# Side-chain replacements in a minibinder against a Pseudooceanicola marinus regulator

The target is a putative DNA-binding transcriptional regulator from Pseudooceanicola marinus.

Target sequence: MTNKTPVPQERPAASGAGEKERTAVRADGKATRDKILDAAERGFATGPYDAVSLRRITGEAGVNLALVKYYFSSKENLFAAAIARRAPDLARLRRERLAELRAAGTLDTETVVATYMRPLFDKMKSQDPGWVSYVRMVAYTSQDTRFDALIAEHFDETARDYVEAILTSLPGAREENVMYGLTFLLTLTTRCLSGEIRSATVDLDRADFSNLDEVYERLMPFCSAGLMRISQMP

Starting binder sequence: SREDLSDEEVIRLAKESFYRHMKKEMTFEELKGFARELGVDTSKYKTKEALLLEVVNTIIRTTPYTRKQLLDIAFEDWDNLD

The two are predicted to dock like this:
């Protein structure tokens, strides 16, 4: 005697179709949002904030401007999201490297400064155009005091860890003087990485500021020596 | 002036601004793709215009826009947006 006839599983379309449709919608939405962010990174890497239009960003992303209004509401929110996008990866890398220095007992000032800056130069030299764009975008952003709070939100905690490591490497140094030295280094670095640096002389210069190896090899010892020197000031 | 508009009028103008821009600039297939991202059942709508009305209503209903943001949308010059 038959108890119950099996029902074909192919018919619970509502359950299976609903889950598949929801998954596709979320995957589709994430892909679209990521396309806009990819285009924003490229766009904001080309110049200062005010020189970059939403129209150019949406044109490169192949998306309608209404989608930017939906996902981000404004150019400023899109920009903030773009700045936030890769900051955790940089912070994690910098913290891991600092922990390695502490464990190895190698907290000399030059090594700490170089370890803080190395990821930026490595990303700029990488074969990953998204990272190149991101670093250049942050470099432009760091030159614009309107965005100090945004930069602080994403980068200050890790920077503070490195300031403390520098202070440990320089007994008797005043934090104020270390802050000046690190600020000078960051200012020069962001000008180099954004391409906003100009030779001291026109047409007679032998320096090649587009060669990041040549820049890094000179910038790190120059800034480290300067930082150590001013840290001895009263 | 814009400050004299009621909240209902600001919402209406923002919906109209979205509708005009998206109708002009999106194909029906592009609109269906976006509607699915919003969780709109595209099979219920046989025309682009019917789907677009639901999409615009969904955007405004589900996005916590401030009054300032709605005014910015309502008076947006989509052709000259920076």
């Amino acid at each position: 005697m038959t108890n119950k006839t099996p029902v074909p599983q192919e018919r619970p379309a509502a359950s299976g179709a609903g889950e598949k449709e929801r998954t596709a919608v979320r995957a589709d939405g994430k892909a679209t949002r990521d396309k806009i962010l990819d285009a924003a990174e490229r766009g904001f890497a080309t110049g200062p904030y005010d020189a970059v239009s939403l129209r150019r960003i949406t044109g490169e992303a192949g998306v309608n401007l209404a989608l930017v209004k939906y996902y981000f509401s404004s150019k400023e929110n899109l920009f903030a999201a773009a700045i936030a996008r890769r900051a955790p990866d940089l912070a994690r890398l910098r913290r891991e490297r600092l922990a390695e220095l502490r464990a190895a007992g190698t907290l000399d000032t030059e090594t700490v400064v170089a370890t803080y800056m190395r990821p930026l130069f490595d990303k700029m030299k990488s074969q990953d155009p998204g990272w190149v764009s991101y670093v250049r975008m942050v470099a432009y952003t760091s030159q614009d005091t309107r965005f100090d709070a945004l930069i602080a939100e994403h980068f200050d905690e890790t920077a503070r860890d490195y300031v403390e490591a520098i202070l440990t490497s320089l007994p008797g140094a005043r934090e104020e003087n270390v802050m000046y030295g690190l600020t000078f280094l960051l200012t020069l670095t962001t000008r180099c990485l954004s391409g906003e640096i100009r030779s001291a002389t026109v047409d007679l210069d032998r320096a090649d500021f587009s060669n990041l190896d040549e820049v890094y090899e000179r910038l790190m010892p120059f800034c480290s020596a300067g930082l150590m020197r001013i840290s001895q000031m009263p | 002036s814009r400050e004299d508009l009621s909240d209902e009028e600001v919402i209406r103008l923002a919906k109209e601004s979205f509708y005009r821009h998206m109708k002009k600039e999106m194909t029906f297939e592009e609109l269906k793709g976006f509607a699915r991202e919003l969780g709109v059942d595209t099979s219920k709508y046989k025309t682009k215009e019917a789907l677009l009305l639901e999409v615009v209503n969904t955007i405004i209903r589900t996005t916590p826009y401030t009054r300032k943001q709605l005014l910015d949308i309502a008076f947006e010059d989509w052709d000259n947006l920076d």

Every structure and outcome described here is a model's prediction, not an experimental measurement.

1. The first candidate carries F18A and G39S, and the model predicts impaired binding relative to the starting design, our baseline. Binder F18, on helix 1, rests against target A66 and K69, while binder G39 sits in a loop with no lasting target contact. With both replaced, the model cannot place the binder reliably. Losing the aromatic ring is the likelier cause, though the pair does not separate the two effects.

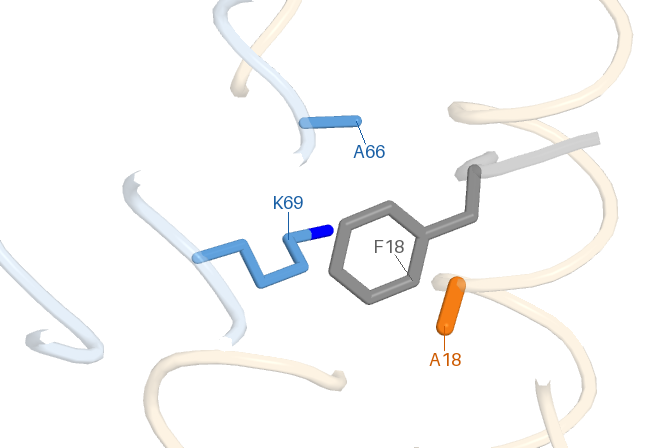
F18A beside target A66 and K69, with the old side chain in gray, the new one in orange and target residues in blue. Dashes in these pictures mark polar contacts in a single prediction; some don't hold up in repeat predictions, and the text doesn't count them.

2. Relative to the baseline, E49D is predicted to make an equivalent binder. It shortens an acidic side chain on helix 3, and neither version holds a contact with the target. The pose shifts, bringing binder F34 against target A66 and trading binder E37's packing against target G29 for packing against T32. There is no evident net benefit, so the baseline stays.

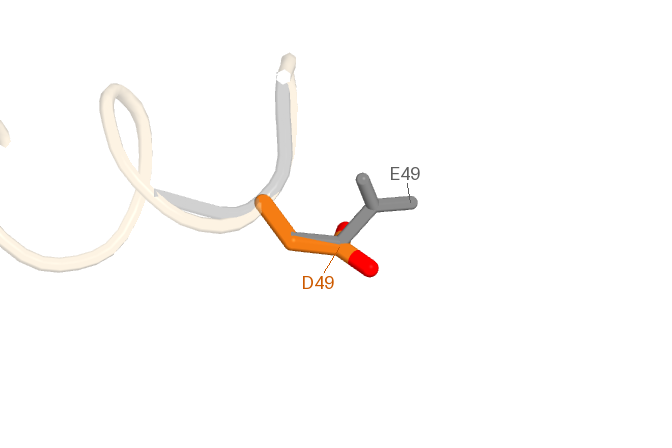
E49D, with the old binder superposed on the new pose and no target residue near enough to draw.

3. With E37Q and I73P, the binder is expected to bind less readily. Binder E37, on helix 2, lies against target D28 and G29 and hydrogen bonds to T32 and Y71, while binder I73, on helix 4, only grazes target K69. The candidate has no dependable docking arrangement. Proline lacks the backbone NH a helix relies on and may distort helix 4, but removing the charge at 37 could also contribute.

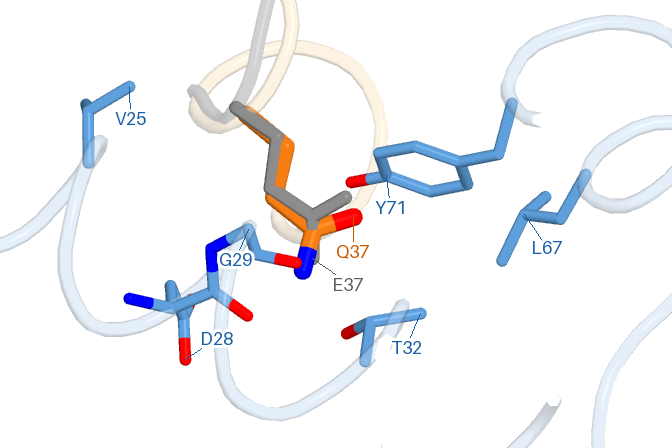
E37Q, superposed on the earlier design's pose, among target V25, D28, G29, T32, L67 and Y71.

4. Applied to the baseline, T42P yields a binder of about the same predicted strength. Neither threonine nor proline at this loop position engages the target steadily, although the pose moves and binder E37 gains packing against target T32. The loop appears to tolerate proline's restricted backbone, but the starting design remains the baseline.

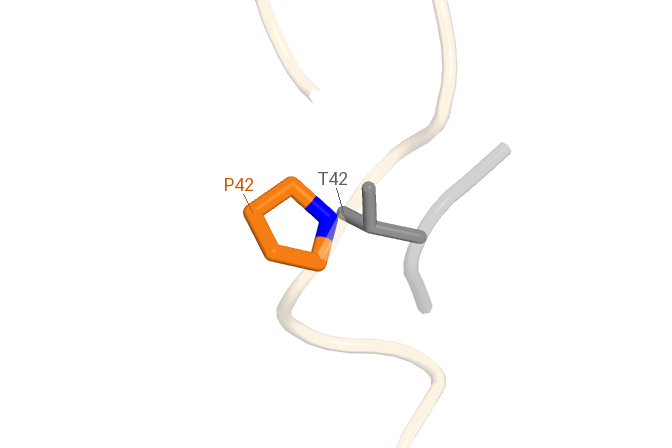
T42P, with no target residue close enough to show.

5. The pair F18R and E25S is a large predicted loss for binding. Both sit on helix 1, where F18 meets target A66 and K69 and E25 just brushes target N64. After the replacements, the model finds no convincing complex. Arginine puts a positive charge where a nonpolar ring lay against a lysine, a plausible mismatch, though the serine's share is unknown.

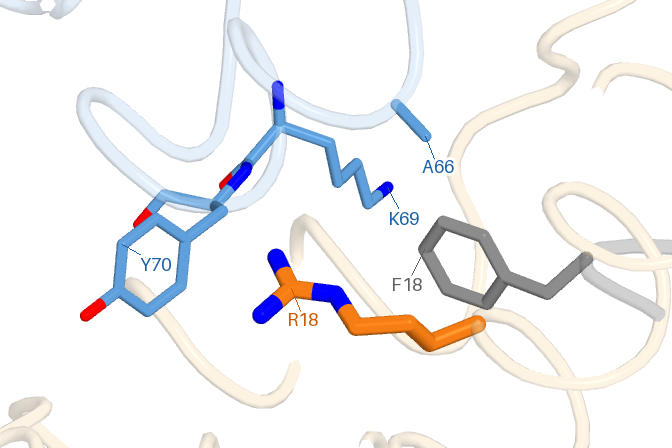
F18R with target A66, K69 and Y70.

6. For F18L with L81W, the model returns impaired binding. Leucine keeps position 18 hydrophobic but gives up the flat ring next to target A66 and K69. Binder L81, in the C-terminal loop, nestles against target L54 and L65, where tryptophan would need much more room. Either change of shape could spoil the fit, and with no trustworthy pose the contacts cannot say which.

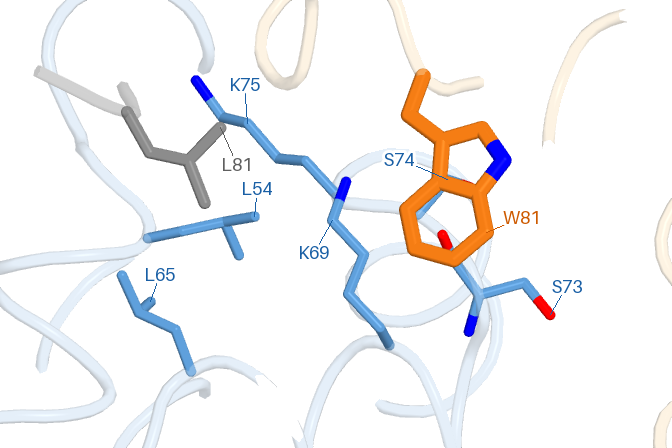
L81W, overlaid on the earlier design's pose, with target L54, L65, K69, S73, S74 and K75.

7. Compared with the baseline, F18E alone makes a poorer predicted binder. The ring against target A66 and K69 is gone, and the binder no longer docks with any certainty. Here position 18 is isolated, and a possible charge pairing with target K69 evidently does not compensate. All the replacements so far are consistent with this site favoring a broad nonpolar face against the alanine methyl and the lysine's aliphatic stem.

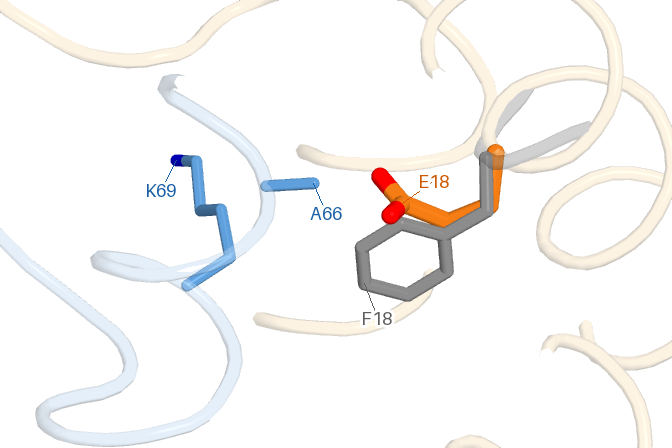
F18E, overlaid on the earlier design's pose, beside target A66 and K69.

8. Carrying Y45F, the binder is modelled as binding much as before. The replacement removes a hydroxyl from a loop residue that has no persistent target contact in either form. Binder E37 again picks up packing against target T32 without apparent benefit, and the baseline is unchanged.

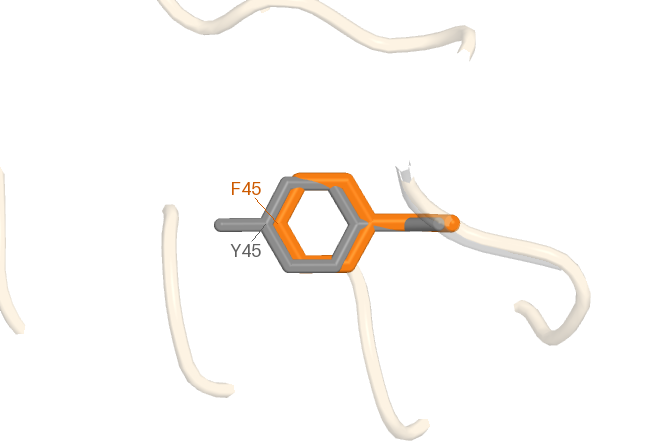
Y45F, with the old binder superposed on the new pose and no target residue within drawing range.

9. M22F and T42P, applied together, yield a much tighter binder in the prediction. On helix 1, F22 lies against target A66 just as methionine did, but the pose shifts around it. Binder F18 moves from target A66 to Y70, and binder S17 gains hydrogen bonding to target K69, including through its backbone. Binder H21 loses its hydrogen bond to target N64, and binder E37 leaves target G29. Since T42P alone is neutral, the comparison points to M22F, at least with the proline present. The rigid ring probably seats helix 1 better than a flexible methionine can. Both replacements enter the new baseline.

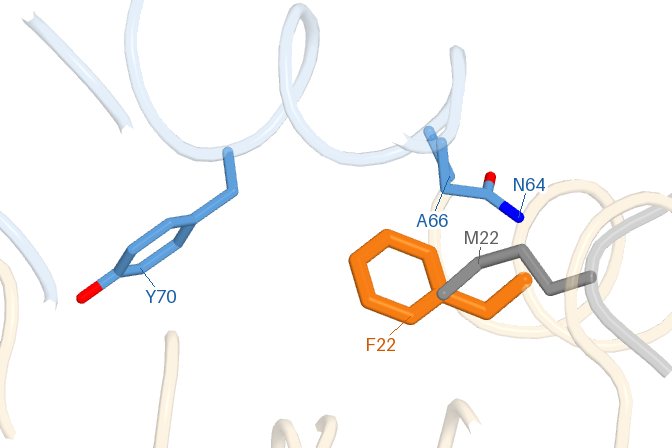
M22F with target N64, A66 and Y70.

10. T66R is predicted to be neutral for binding. In the new baseline, binder T66 sits in a loop and makes only glancing contact with target K4, near the N-terminus. Arginine finds no steady partner there, so little is lost or gained, and threonine stays.

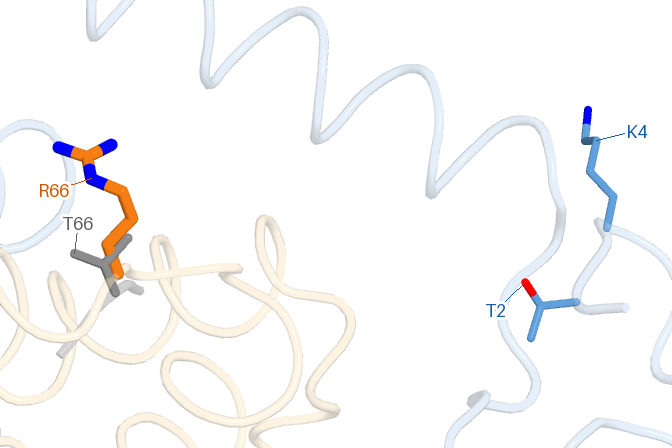
T66R near target T2 and K4.

11. The computed result for F18L with I73F is severely impaired binding. Binder F18 contacts both target K69 and Y70, whereas leucine reaches only K69. Binder F73 retains isoleucine's packing against target K69 and S73 and adds a backbone hydrogen bond to K69. Meanwhile, that lysine loses its hydrogen bonds with binder H21 and the backbone of binder S17. Losing the aromatic contact with target Y70 is a reasonable explanation, though the extra bulk at 73 cannot be excluded.

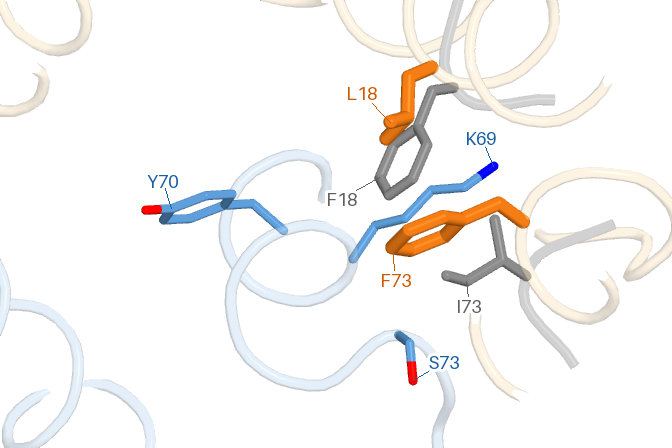
I73F and F18L with target K69, Y70 and S73.

12. Set against the baseline, F22Y gives a binder of equivalent predicted affinity. The ring still covers target A66, and the new hydroxyl hydrogen bonds to that residue's backbone. Binder D82 gains contacts with target S53 and R55, while binder H21 loses its hydrogen bond to target K69. The ring seems to be what counts, and the added bond may only repay the cost of taking the hydroxyl out of water. The baseline keeps F22.

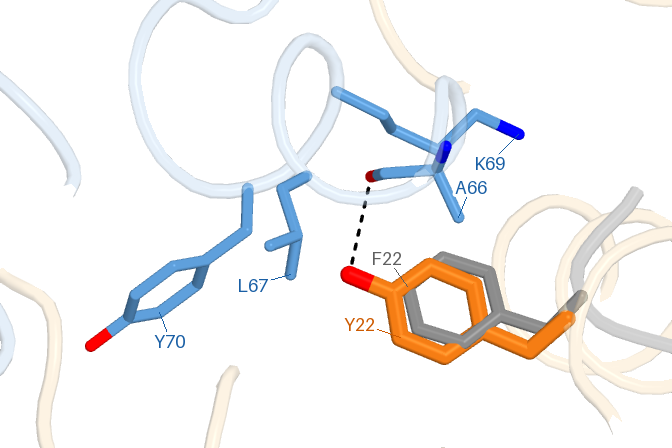
F22Y with target A66, L67, K69 and Y70.

13. With E25V and F34I in place, the binder is predicted to bind far less readily. In this baseline, binder E25 forms a salt bridge with target R55 and a backbone hydrogen bond to target N64. Binder F34, on helix 2, leans on target L67 and Y70. The candidate cannot be positioned reliably. It sheds both a charge and a ring, and puts β-branched residues into helices, where they are less favored; any of these could matter.

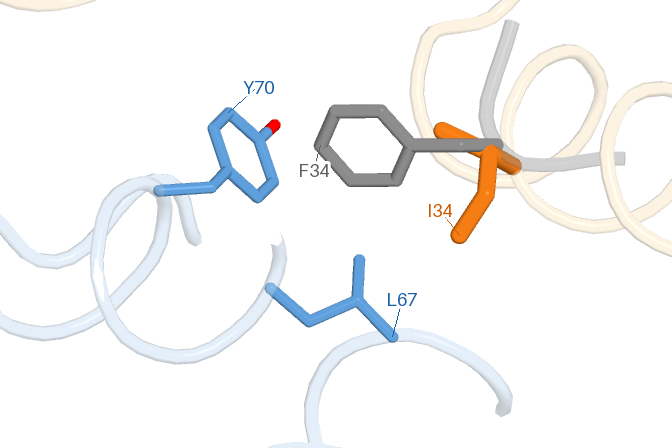
F34I beside target L67 and Y70.

14. Applied on its own, E25L yields a much looser binder in the model. Leucine preserves the backbone hydrogen bond to target N64 but cannot form the salt bridge with target R55. The pose shifts, and binder S17 and H21 lose their hydrogen bonds to target K69. A new salt bridge from binder E76 to target K69 and packing of binder W78 against target A66 do not make up the difference. Since leucine suits a helix well, the missing carboxylate is the likely cause, and E25 is retained.

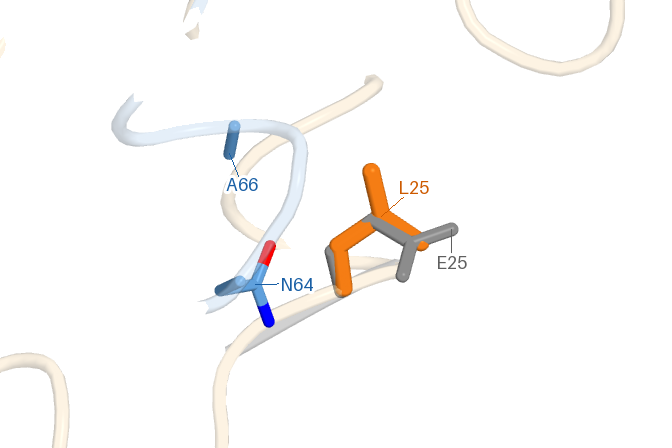
E25L near target N64 and A66, with the old binder superposed on the new pose.

15. H21I is a predicted gain for binding. On helix 1, histidine contacts target L65, A66 and K69 and hydrogen bonds to K69, whereas isoleucine touches only A66. Elsewhere, binder E25 now meets target L65, binder R61 reaches target P12, and the backbone of binder I73 hydrogen bonds to target K69. In exchange, binder S17 loses its backbone bond to target K69, and binder L38 and W78 leave target Y70 and S73, respectively. A compact nonpolar side chain may suit the alanine and let its neighbors settle, although these mixed changes do not fully explain the gain. H21I joins the baseline.

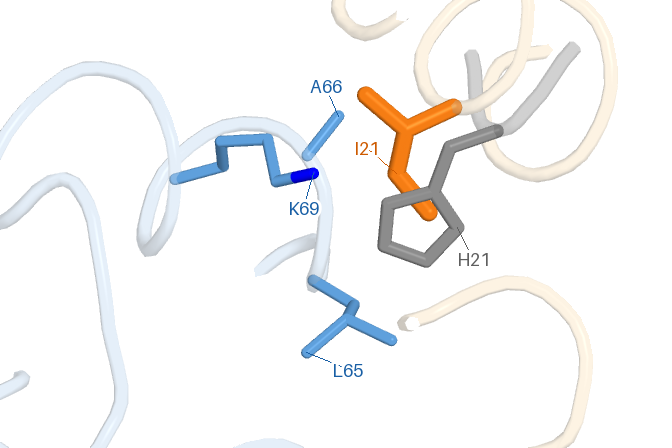
H21I with target L65, A66 and K69.

16. For Y65H with L70R, the model predicts greatly impaired binding. Binder Y65, in the loop before helix 4, pairs backbone to backbone with target V7 and also hydrogen bonds to the backbone of target Y70. Binder L70, on helix 4, sits against the same valine. No reliable complex emerges for the candidate. Histidine may be too short to bridge as tyrosine does, and arginine is a poor partner for a valine, but neither is tested alone. The baseline stands.

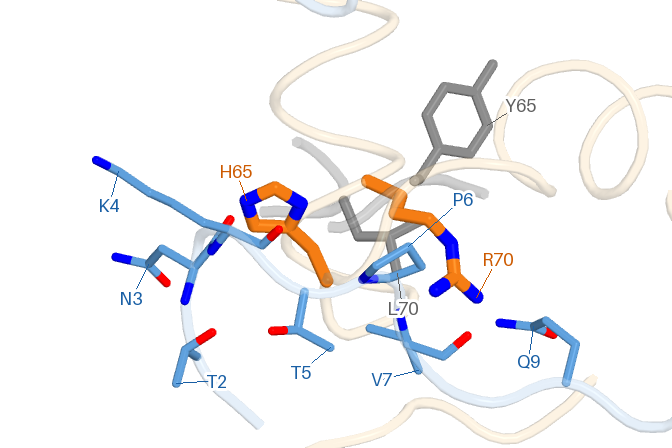
Y65H and L70R, overlaid on the earlier design's pose, alongside target T2 through V7 and Q9.

The best design overall is candidate 15, which carries H21I, M22F and T42P. It is predicted to bind far better than the starting design, and its interface is modelled with confidence.

Final binder sequence: SREDLSDEEVIRLAKESFYRIFKKEMTFEELKGFARELGVDPSKYKTKEALLLEVVNTIIRTTPYTRKQLLDIAFEDWDNLD

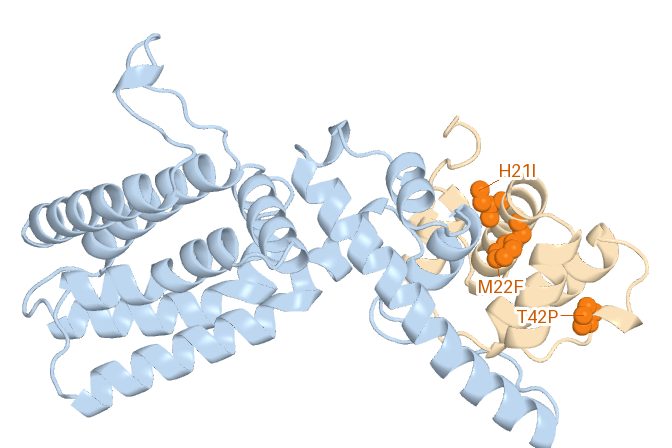
The whole final complex, with the target in pale blue, the binder in pale orange and side chains that differ from the start as orange spheres.

The predictions favor a binder whose helix 1 presents a nonpolar face to target A66, K69 and Y70. That means phenylalanine at binder position 18, an aromatic ring at 22, where phenylalanine and tyrosine serve about equally, and isoleucine in preference to histidine at 21. Beside that face, they favor glutamate at binder position 25 to pair with target R55. This residue looks marginal in the starting complex, so contacts are worth rereading whenever the pose moves.

Around this core, the favored design keeps binder F34 against target L67 and Y70, binder Y65 and L70 against target V7, binder I73 against target K69 and S73, and binder W78 and L81 against target L54 and L65. The evidence for these side chains is weaker, since W78 is never replaced and the others change only in pairs.

The predictions argue against giving up the ring at binder position 18 or the charge at 25 and, more tentatively, against proline in helix 4 or a charge facing target V7. They show no gain from the individual replacements at binder positions 42, 45, 49 and 66, where the new side chains find no steady partner on the target.